The target is a pyridoxamine 5'-phosphate oxidase N-terminal domain-containing protein from Actinomycetes: MTSAQERFGSARVARLATVGSNPAGSNPVGSNTVESNTVGSETVPHLVPIVFALDSDGRTDAIYSCVDHKPKRTQRLRRLANIAANPAVSLLVDHYDDDWTALWWVRVDGRAAVVDADSPAGSTAIDVLAEKYAQYRTDRPDGPVIVVRDLRWHEWVARP

The starting binder is an antibody Fv: VH: QVQLVQSGGEVKKPGASVKVSCKASGYISTGPYSSWVRQAPGQGLEWMGWIDPYVDMTKYAQKVQGRVSMTIDTHTSTANMELRSLRSDDTAVYYCAKQIIIIIPDGEYTNKLVWGQGTTVTVSS VL: DVVMTQSPLSLPVTLGQPASISCRSSQSLAKGNRKRPLSWFQQRPGQSPRRLIYKTSNRASGVPDRFSGSGSGTDFTLKISRVEAEDVGVYYCMQTLDATYTFGGGTKVEIK

Residues marked HC or LC belong to the antibody's heavy or light chain, numbered sequentially along each; unmarked residues are the target's. The structures are models, and whether an edit strengthens, weakens or maintains binding is decided by computation, not experiment.

The site centres on a strand, Ala113 to Val115, that runs through an acidic loop (Asp116, Asp118) into a helix beginning at Pro120. CDR-H1 and CDR-H2 cover the start of that helix, with CDR-H2 reaching Arg149. CDR-H3 lies across the strand and extends to Leu80 and Ala81, while the light chain faces Asp118 and the charged loop around Arg140. Each mutant is built on and compared with the template, the best design so far.

## Mutant 1

The heavy chain takes serine in place of HC Tyr54, leucine in place of both HC Gln99 and HC Gly107, and lysine in place of HC Tyr109. The predicted effect is negative. HC Ser54 keeps the backbone hydrogen bond to Arg149 but gives up the tyrosine's packing on Ala113, Val115 and Val147. HC Lys109 loses both the hydrogen bond to Asp116 and the packing on Pro144. HC Leu99 adds contact with Ser119, and HC Leu107 touches nothing steadily. The lost packing plausibly outweighs that gain.

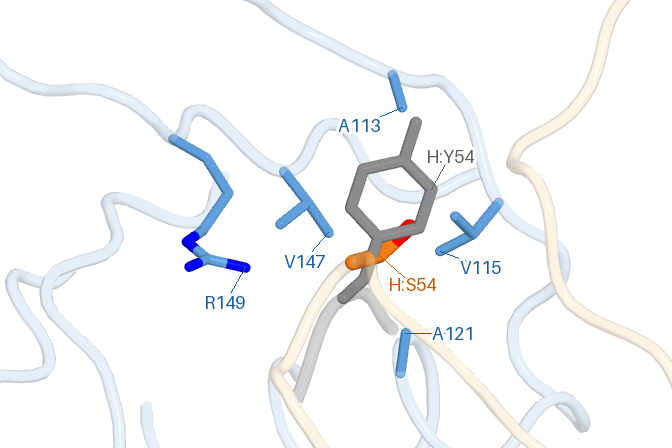
Serine in place of HC Tyr54 near Ala113, Val115, Val147 and Arg149, with the old side chain gray, the new one orange and the target blue. These views use one predicted model apiece and draw its polar contacts as dashes; a bond that most other predictions lack is treated as absent in the text.

## Mutant 2

With asparagine in place of HC Gln99 and valine in place of HC Gly107, predicted affinity is essentially unchanged. The shorter amide still rests on Asp116, and the valine only grazes Leu77, much as the glycine did. The starting design remains the template.

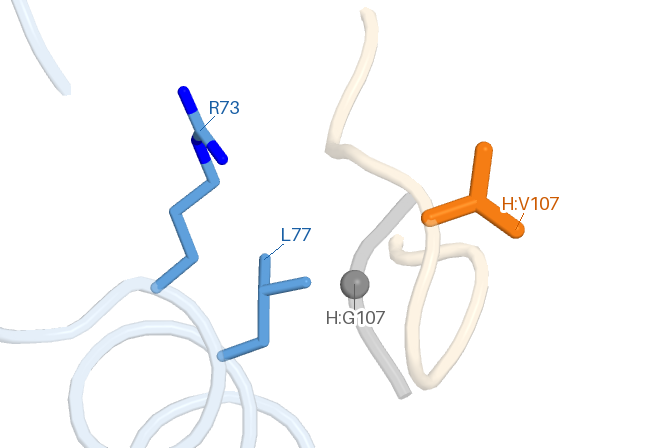
Valine in place of HC Gly107, with Arg73 and Leu77.

## Mutant 3

Serine in place of HC Asp52, together with glutamate in place of HC Asp106, is expected to reduce affinity. HC Asp52 packed on Pro120 and Ala121 and hydrogen-bonded to the Ala121 backbone, a natural place for a carboxylate since a helix's first turn exposes free amides. Serine does none of this. HC Glu106 keeps its charge yet loses the salt bridge to Arg78 and the backbone bond to Arg73. Either loss could be responsible.

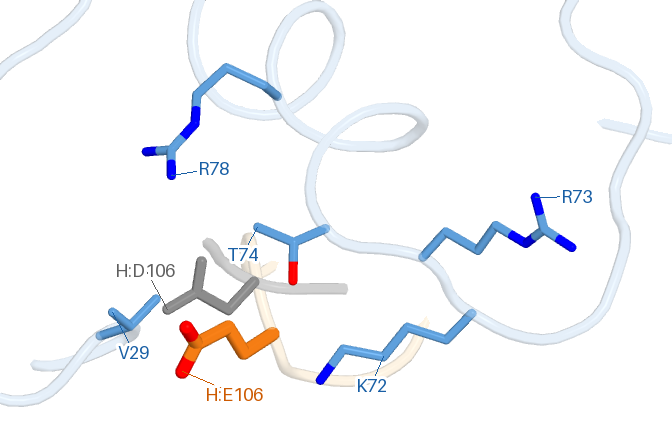
Glutamate in place of HC Asp106, with Lys72, Arg73, Thr74 and Arg78.

## Mutant 4

Here lysine goes in place of LC Arg34 and glutamine in place of LC Asp98. The predicted effect is strongly positive, and this becomes the template. LC Arg34 bonded to Ser123 and Asp127 but pressed against the like-charged Arg140; the lysine merely brushes Asp118. LC position 98 has no steady contact either way. Elsewhere, HC Ser29 gains a backbone hydrogen bond with Val114 and CDR-H2 packs further onto Pro120 and Ala121, though it gives up hydrogen bonds to Thr60 and Arg149. The edited residues' own contacts do not explain the gain, which may come from a resettled interface.

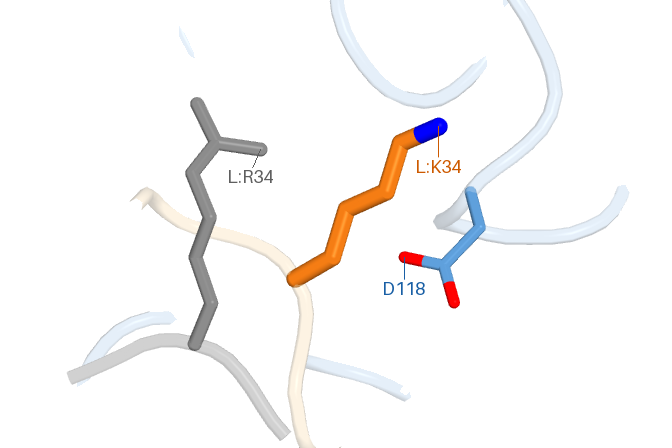
Lysine in place of LC Arg34 near Asp118, with the old binder laid onto the new pose.

## Mutant 5

This mutant has tryptophan in place of HC Ile100, threonine in place of LC Lys35, leucine in place of LC Pro37 and tyrosine in place of LC Thr96. It is expected to enhance affinity, and all four edits carry forward. LC Leu37 and LC Tyr96 both pack on Asp118, which their predecessors did not reach, and the tyrosine hydroxyl can hydrogen-bond to it. LC Thr35 surrenders a salt bridge to Asp142, while HC Trp100 stays off the target. The pose shifts, and HC Thr30 takes over from HC Ser29 at Ala84 and Val114. Enclosing Asp118 while offering it a donor is a plausible source of the gain.

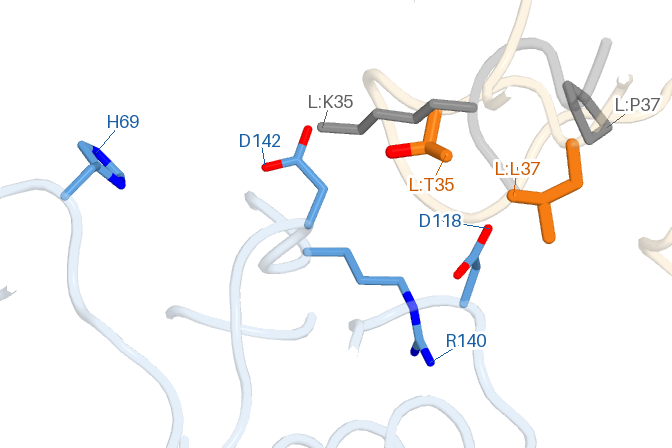
Threonine in place of LC Lys35 and leucine in place of LC Pro37, with Asp118, Arg140 and Asp142.

## Mutant 6

The edits are valine in place of HC Tyr33, tyrosine in place of HC Ile103, serine in place of HC Gly107 and aspartate in place of LC Tyr96. Together they are expected to reduce affinity sharply. HC Val33 keeps Pro120 but loses Ser119. LC Asp96 abandons Asp118, unsurprising for an acid facing an acid, and HC Thr30 comes off Ala84 and Val114. HC Ser107 makes no steady contact. HC Tyr103 retains the packing on Leu80 and Ala81 and adds a bond to the Leu77 backbone, apparently too little to compensate.

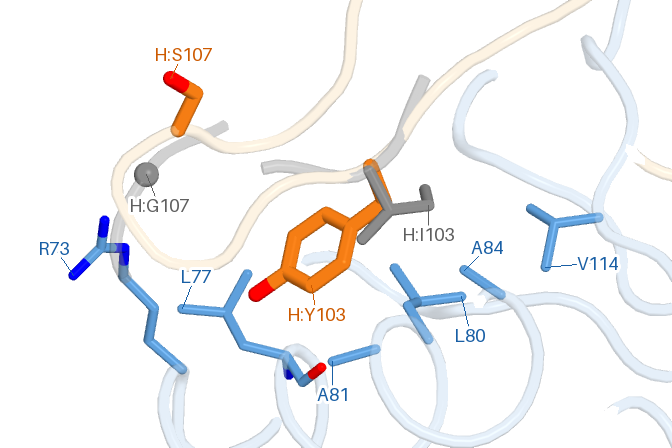
Tyrosine in place of HC Ile103 and serine in place of HC Gly107, with Leu77, Leu80 and Ala81.

## Mutant 7

For isoleucine in place of HC Tyr33 and methionine in place of LC Leu37, the predicted effect is strongly negative. The methionine packs on Asp118 as leucine did, but the isoleucine hardly reaches Pro120 and misses Ser119. HC Ile101 also slips off Pro144. Taken with mutant 6, this suggests that a short branched side chain cannot supply the flat ring surface that suits the proline.

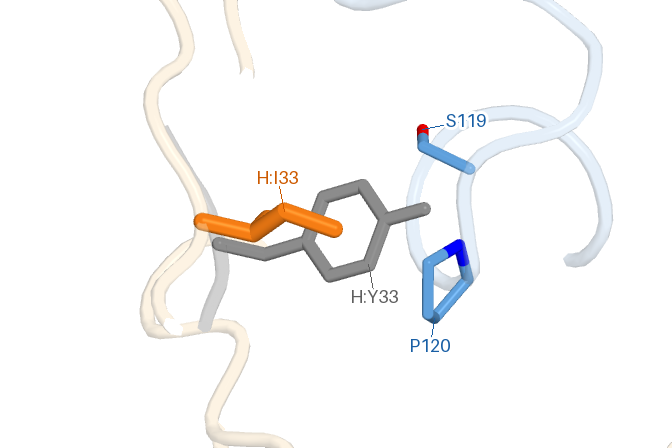
Isoleucine in place of HC Tyr33, with Ser119 and Pro120.

## Mutant 8

Putting tyrosine in place of HC Ser29 and glycine in place of LC Lys55 is expected to reduce affinity. The tyrosine gains packing on Ala84 and Pro87, although HC Thr30 loses Ala84. The likelier cost is LC Lys55, which salt-bridged Asp116, packed on Asp118 and bonded to the Asp142 backbone. Glycine leaves that acidic cluster without the lysine's countercharge.

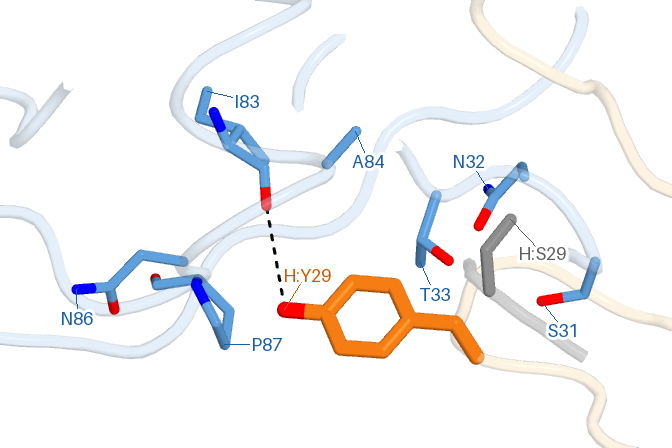
Tyrosine in place of HC Ser29, with Ile83, Ala84 and Pro87.

## Mutant 9

This one carries glutamate in place of HC Asp52, leucine in place of HC Pro53, glycine in place of HC Asp106 and glutamine in place of LC Asn33. Its predicted effect is large and negative. HC Glu52 still packs on Pro120 and Ala121 but loses the backbone bond, perhaps through its extra length. HC Leu53 gains a backbone bond to Arg149, HC position 106 stays marginal, and LC Gln33 trades Asp139 for the Thr138 backbone. HC Thr30 again lets go of Ala84 and Val114, so the disturbance seems to spread beyond the edits.

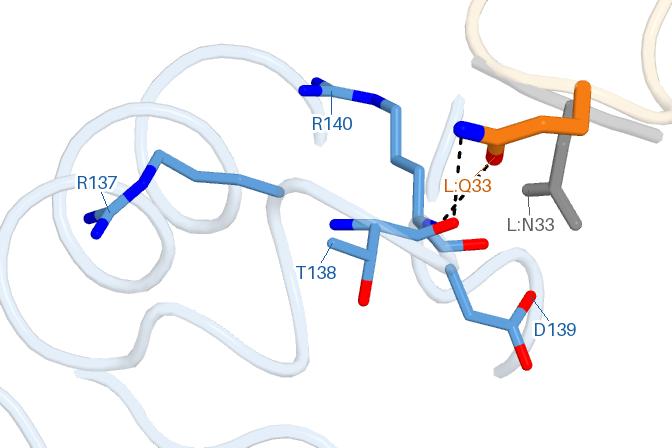
Glutamine in place of LC Asn33, with Thr138, Asp139 and Arg140.

## Mutant 10

With leucine in place of HC Gly31, glutamate in place of HC Tyr109, glycine in place of LC Lys31 and valine in place of LC Tyr54, the mutant is expected to reduce affinity substantially. HC Gly31 lay lightly along Ala113 to Val115. Leucine may not fit there, since it makes no steady contact and the neighbouring HC Thr30 detaches. LC Gly31 forfeits the lysine's contacts with Ser123 and Arg140, while LC position 54 remains off the target. HC Glu109 keeps Pro144 and adds a salt bridge to Arg76, without rescuing the design.

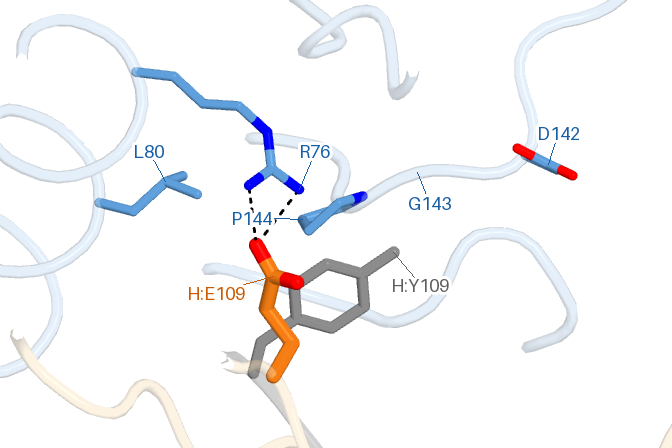
Glutamate in place of HC Tyr109, with Arg76, Leu80 and Pro144.

## Mutant 11

Leucine goes in place of both HC Ser29 and HC Tyr109, and the predicted effect is strongly negative. HC Leu29 loses only a glancing contact with Ala84. HC Leu109 actually adds Leu80 to its packing on Pro144, though HC Ile101 leaves that proline. These contacts explain little of so large a drop; the tyrosine may help shape CDR-H3.

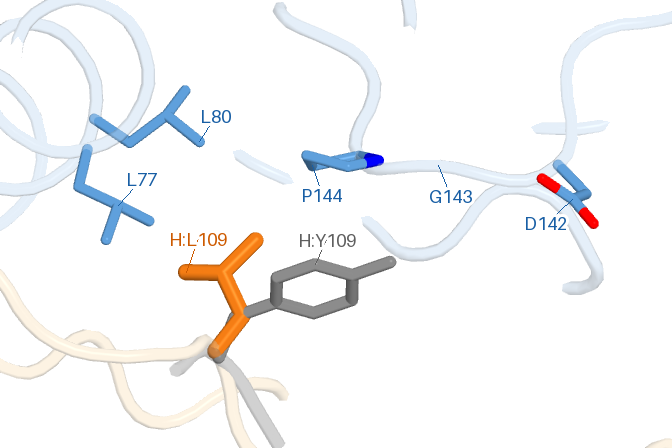
Leucine in place of HC Tyr109, with Leu77, Leu80 and Pro144.

## Mutant 12

The edits are isoleucine in place of HC Thr30, phenylalanine in place of HC Trp50, aspartate in place of LC Asn33 and alanine in place of LC Lys34. The combination is expected to reduce affinity. HC Ile30 preserves the packing but has no hydroxyl for the Val114 backbone, and HC Phe50 still covers Pro120. LC Asp33 turns a hydrogen bond with Asp139 into a like-charge encounter. LC Lys34, which in this template salt-bridges Asp139 and contacts Arg140 and Asp142, loses all of that as alanine. The poorer polar matching probably accounts for the result.

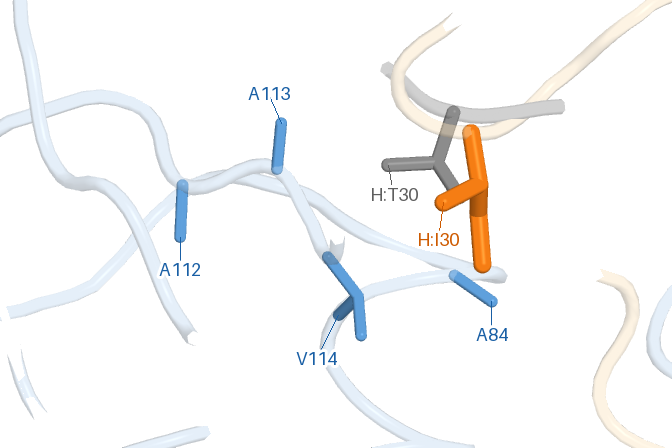
Isoleucine in place of HC Thr30, with Ala84, Ala113 and Val114.

## Mutant 13

Asparagine in place of HC Tyr54, with isoleucine in place of HC Val55, has a positive predicted effect and gives a new template. The tyrosine by now packed only on Ala113; asparagine instead meets Val115 and makes a backbone bond to Arg149. HC Ile55 covers Pro120 and Ala121, where valine covered Ala121 and Thr124. The pair seems to fit the strand and helix better, and HC position 54 evidently need not be aromatic.

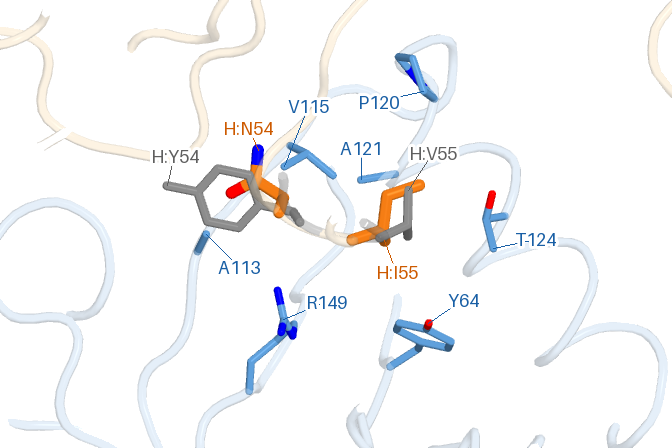
Asparagine in place of HC Tyr54 and isoleucine in place of HC Val55, with Val115, Pro120, Ala121 and Arg149.

## Mutant 14

With arginine in place of LC Lys31 and glycine in place of LC Asn33, the predicted effect is neutral, so the template stands. Arginine reproduces the lysine's contacts with Ser123 and Arg140. Glycine drops the asparagine's bonds to Asp139 and the Arg140 backbone, which may be worth little at a site where water can replace them.

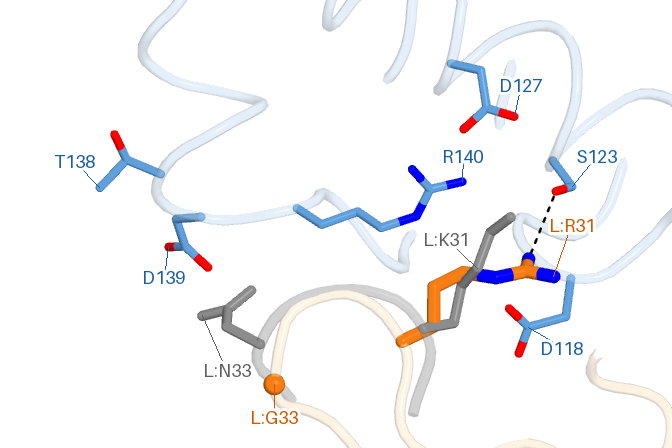
Arginine in place of LC Lys31 and glycine in place of LC Asn33, with Ser123, Asp139 and Arg140.

## Mutant 15

This mutant has serine in place of HC Glu108, proline in place of HC Asn111, arginine in place of HC Lys112 and glycine in place of LC Asn33. Affinity is expected to stay about level, and the edits are not kept. HC Ser108 loses a salt bridge to Arg73, HC Pro111 a hydrogen bond to Asp116, and LC Gly33 its hold on Asp139 and Arg140. HC position 112 stays off the target. These polar links appear dispensable, although the contacts do not show why.

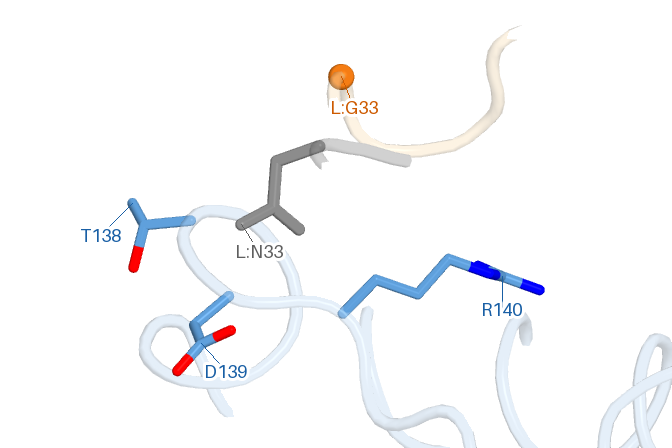
Glycine in place of LC Asn33, with Thr138, Asp139 and Arg140.

## What the target wants

The best design is mutant 13, which includes the edits of mutants 4 and 5 and is predicted to bind far better than the start: VH: QVQLVQSGGEVKKPGASVKVSCKASGYISTGPYSSWVRQAPGQGLEWMGWIDPNIDMTKYAQKVQGRVSMTIDTHTSTANMELRSLRSDDTAVYYCAKQWIIIIPDGEYTNKLVWGQGTTVTVSS VL: DVVMTQSPLSLPVTLGQPASISCRSSQSLAKGNKTRLLSWFQQRPGQSPRRLIYKTSNRASGVPDRFSGSGSGTDFTLKISRVEAEDVGVYYCMQYLQATYTFGGGTKVEIK

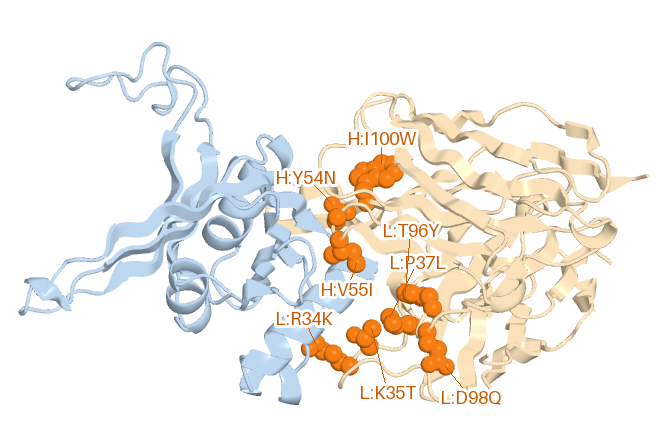
The final complex, with the target pale blue, the binder pale orange and side chains that differ from the start as orange spheres.

The predictions favor close cover of the helix start at Pro120, with rings at HC Tyr33 and HC Trp50, an aliphatic HC Ile55, and the short carboxylate of HC Asp52 on the Ala121 backbone. Along the strand, they favor a hydroxyl at HC Thr30 for the Val114 backbone, a small HC Gly31, and HC Asn54 against Val115. HC Ile101 and HC Ile103 supply hydrophobic packing from the strand to Leu80, with HC Tyr109 on Pro144. The acidic loops suit cations at LC Lys55 and LC Lys34, with LC Leu37 and LC Tyr96 enclosing Asp118.

Because edits came in groups, these individual roles are inferences. The predictions argue against shrinking HC Tyr33, replacing HC Asp52 or HC Tyr109, dislodging HC Thr30, removing those lysines, or setting acids opposite Asp118 and Asp139. The polar contacts of LC Asn33, HC Glu108 and HC Asn111 seem to matter less, and extra contacts at the rim do not appear to repay a loosened centre.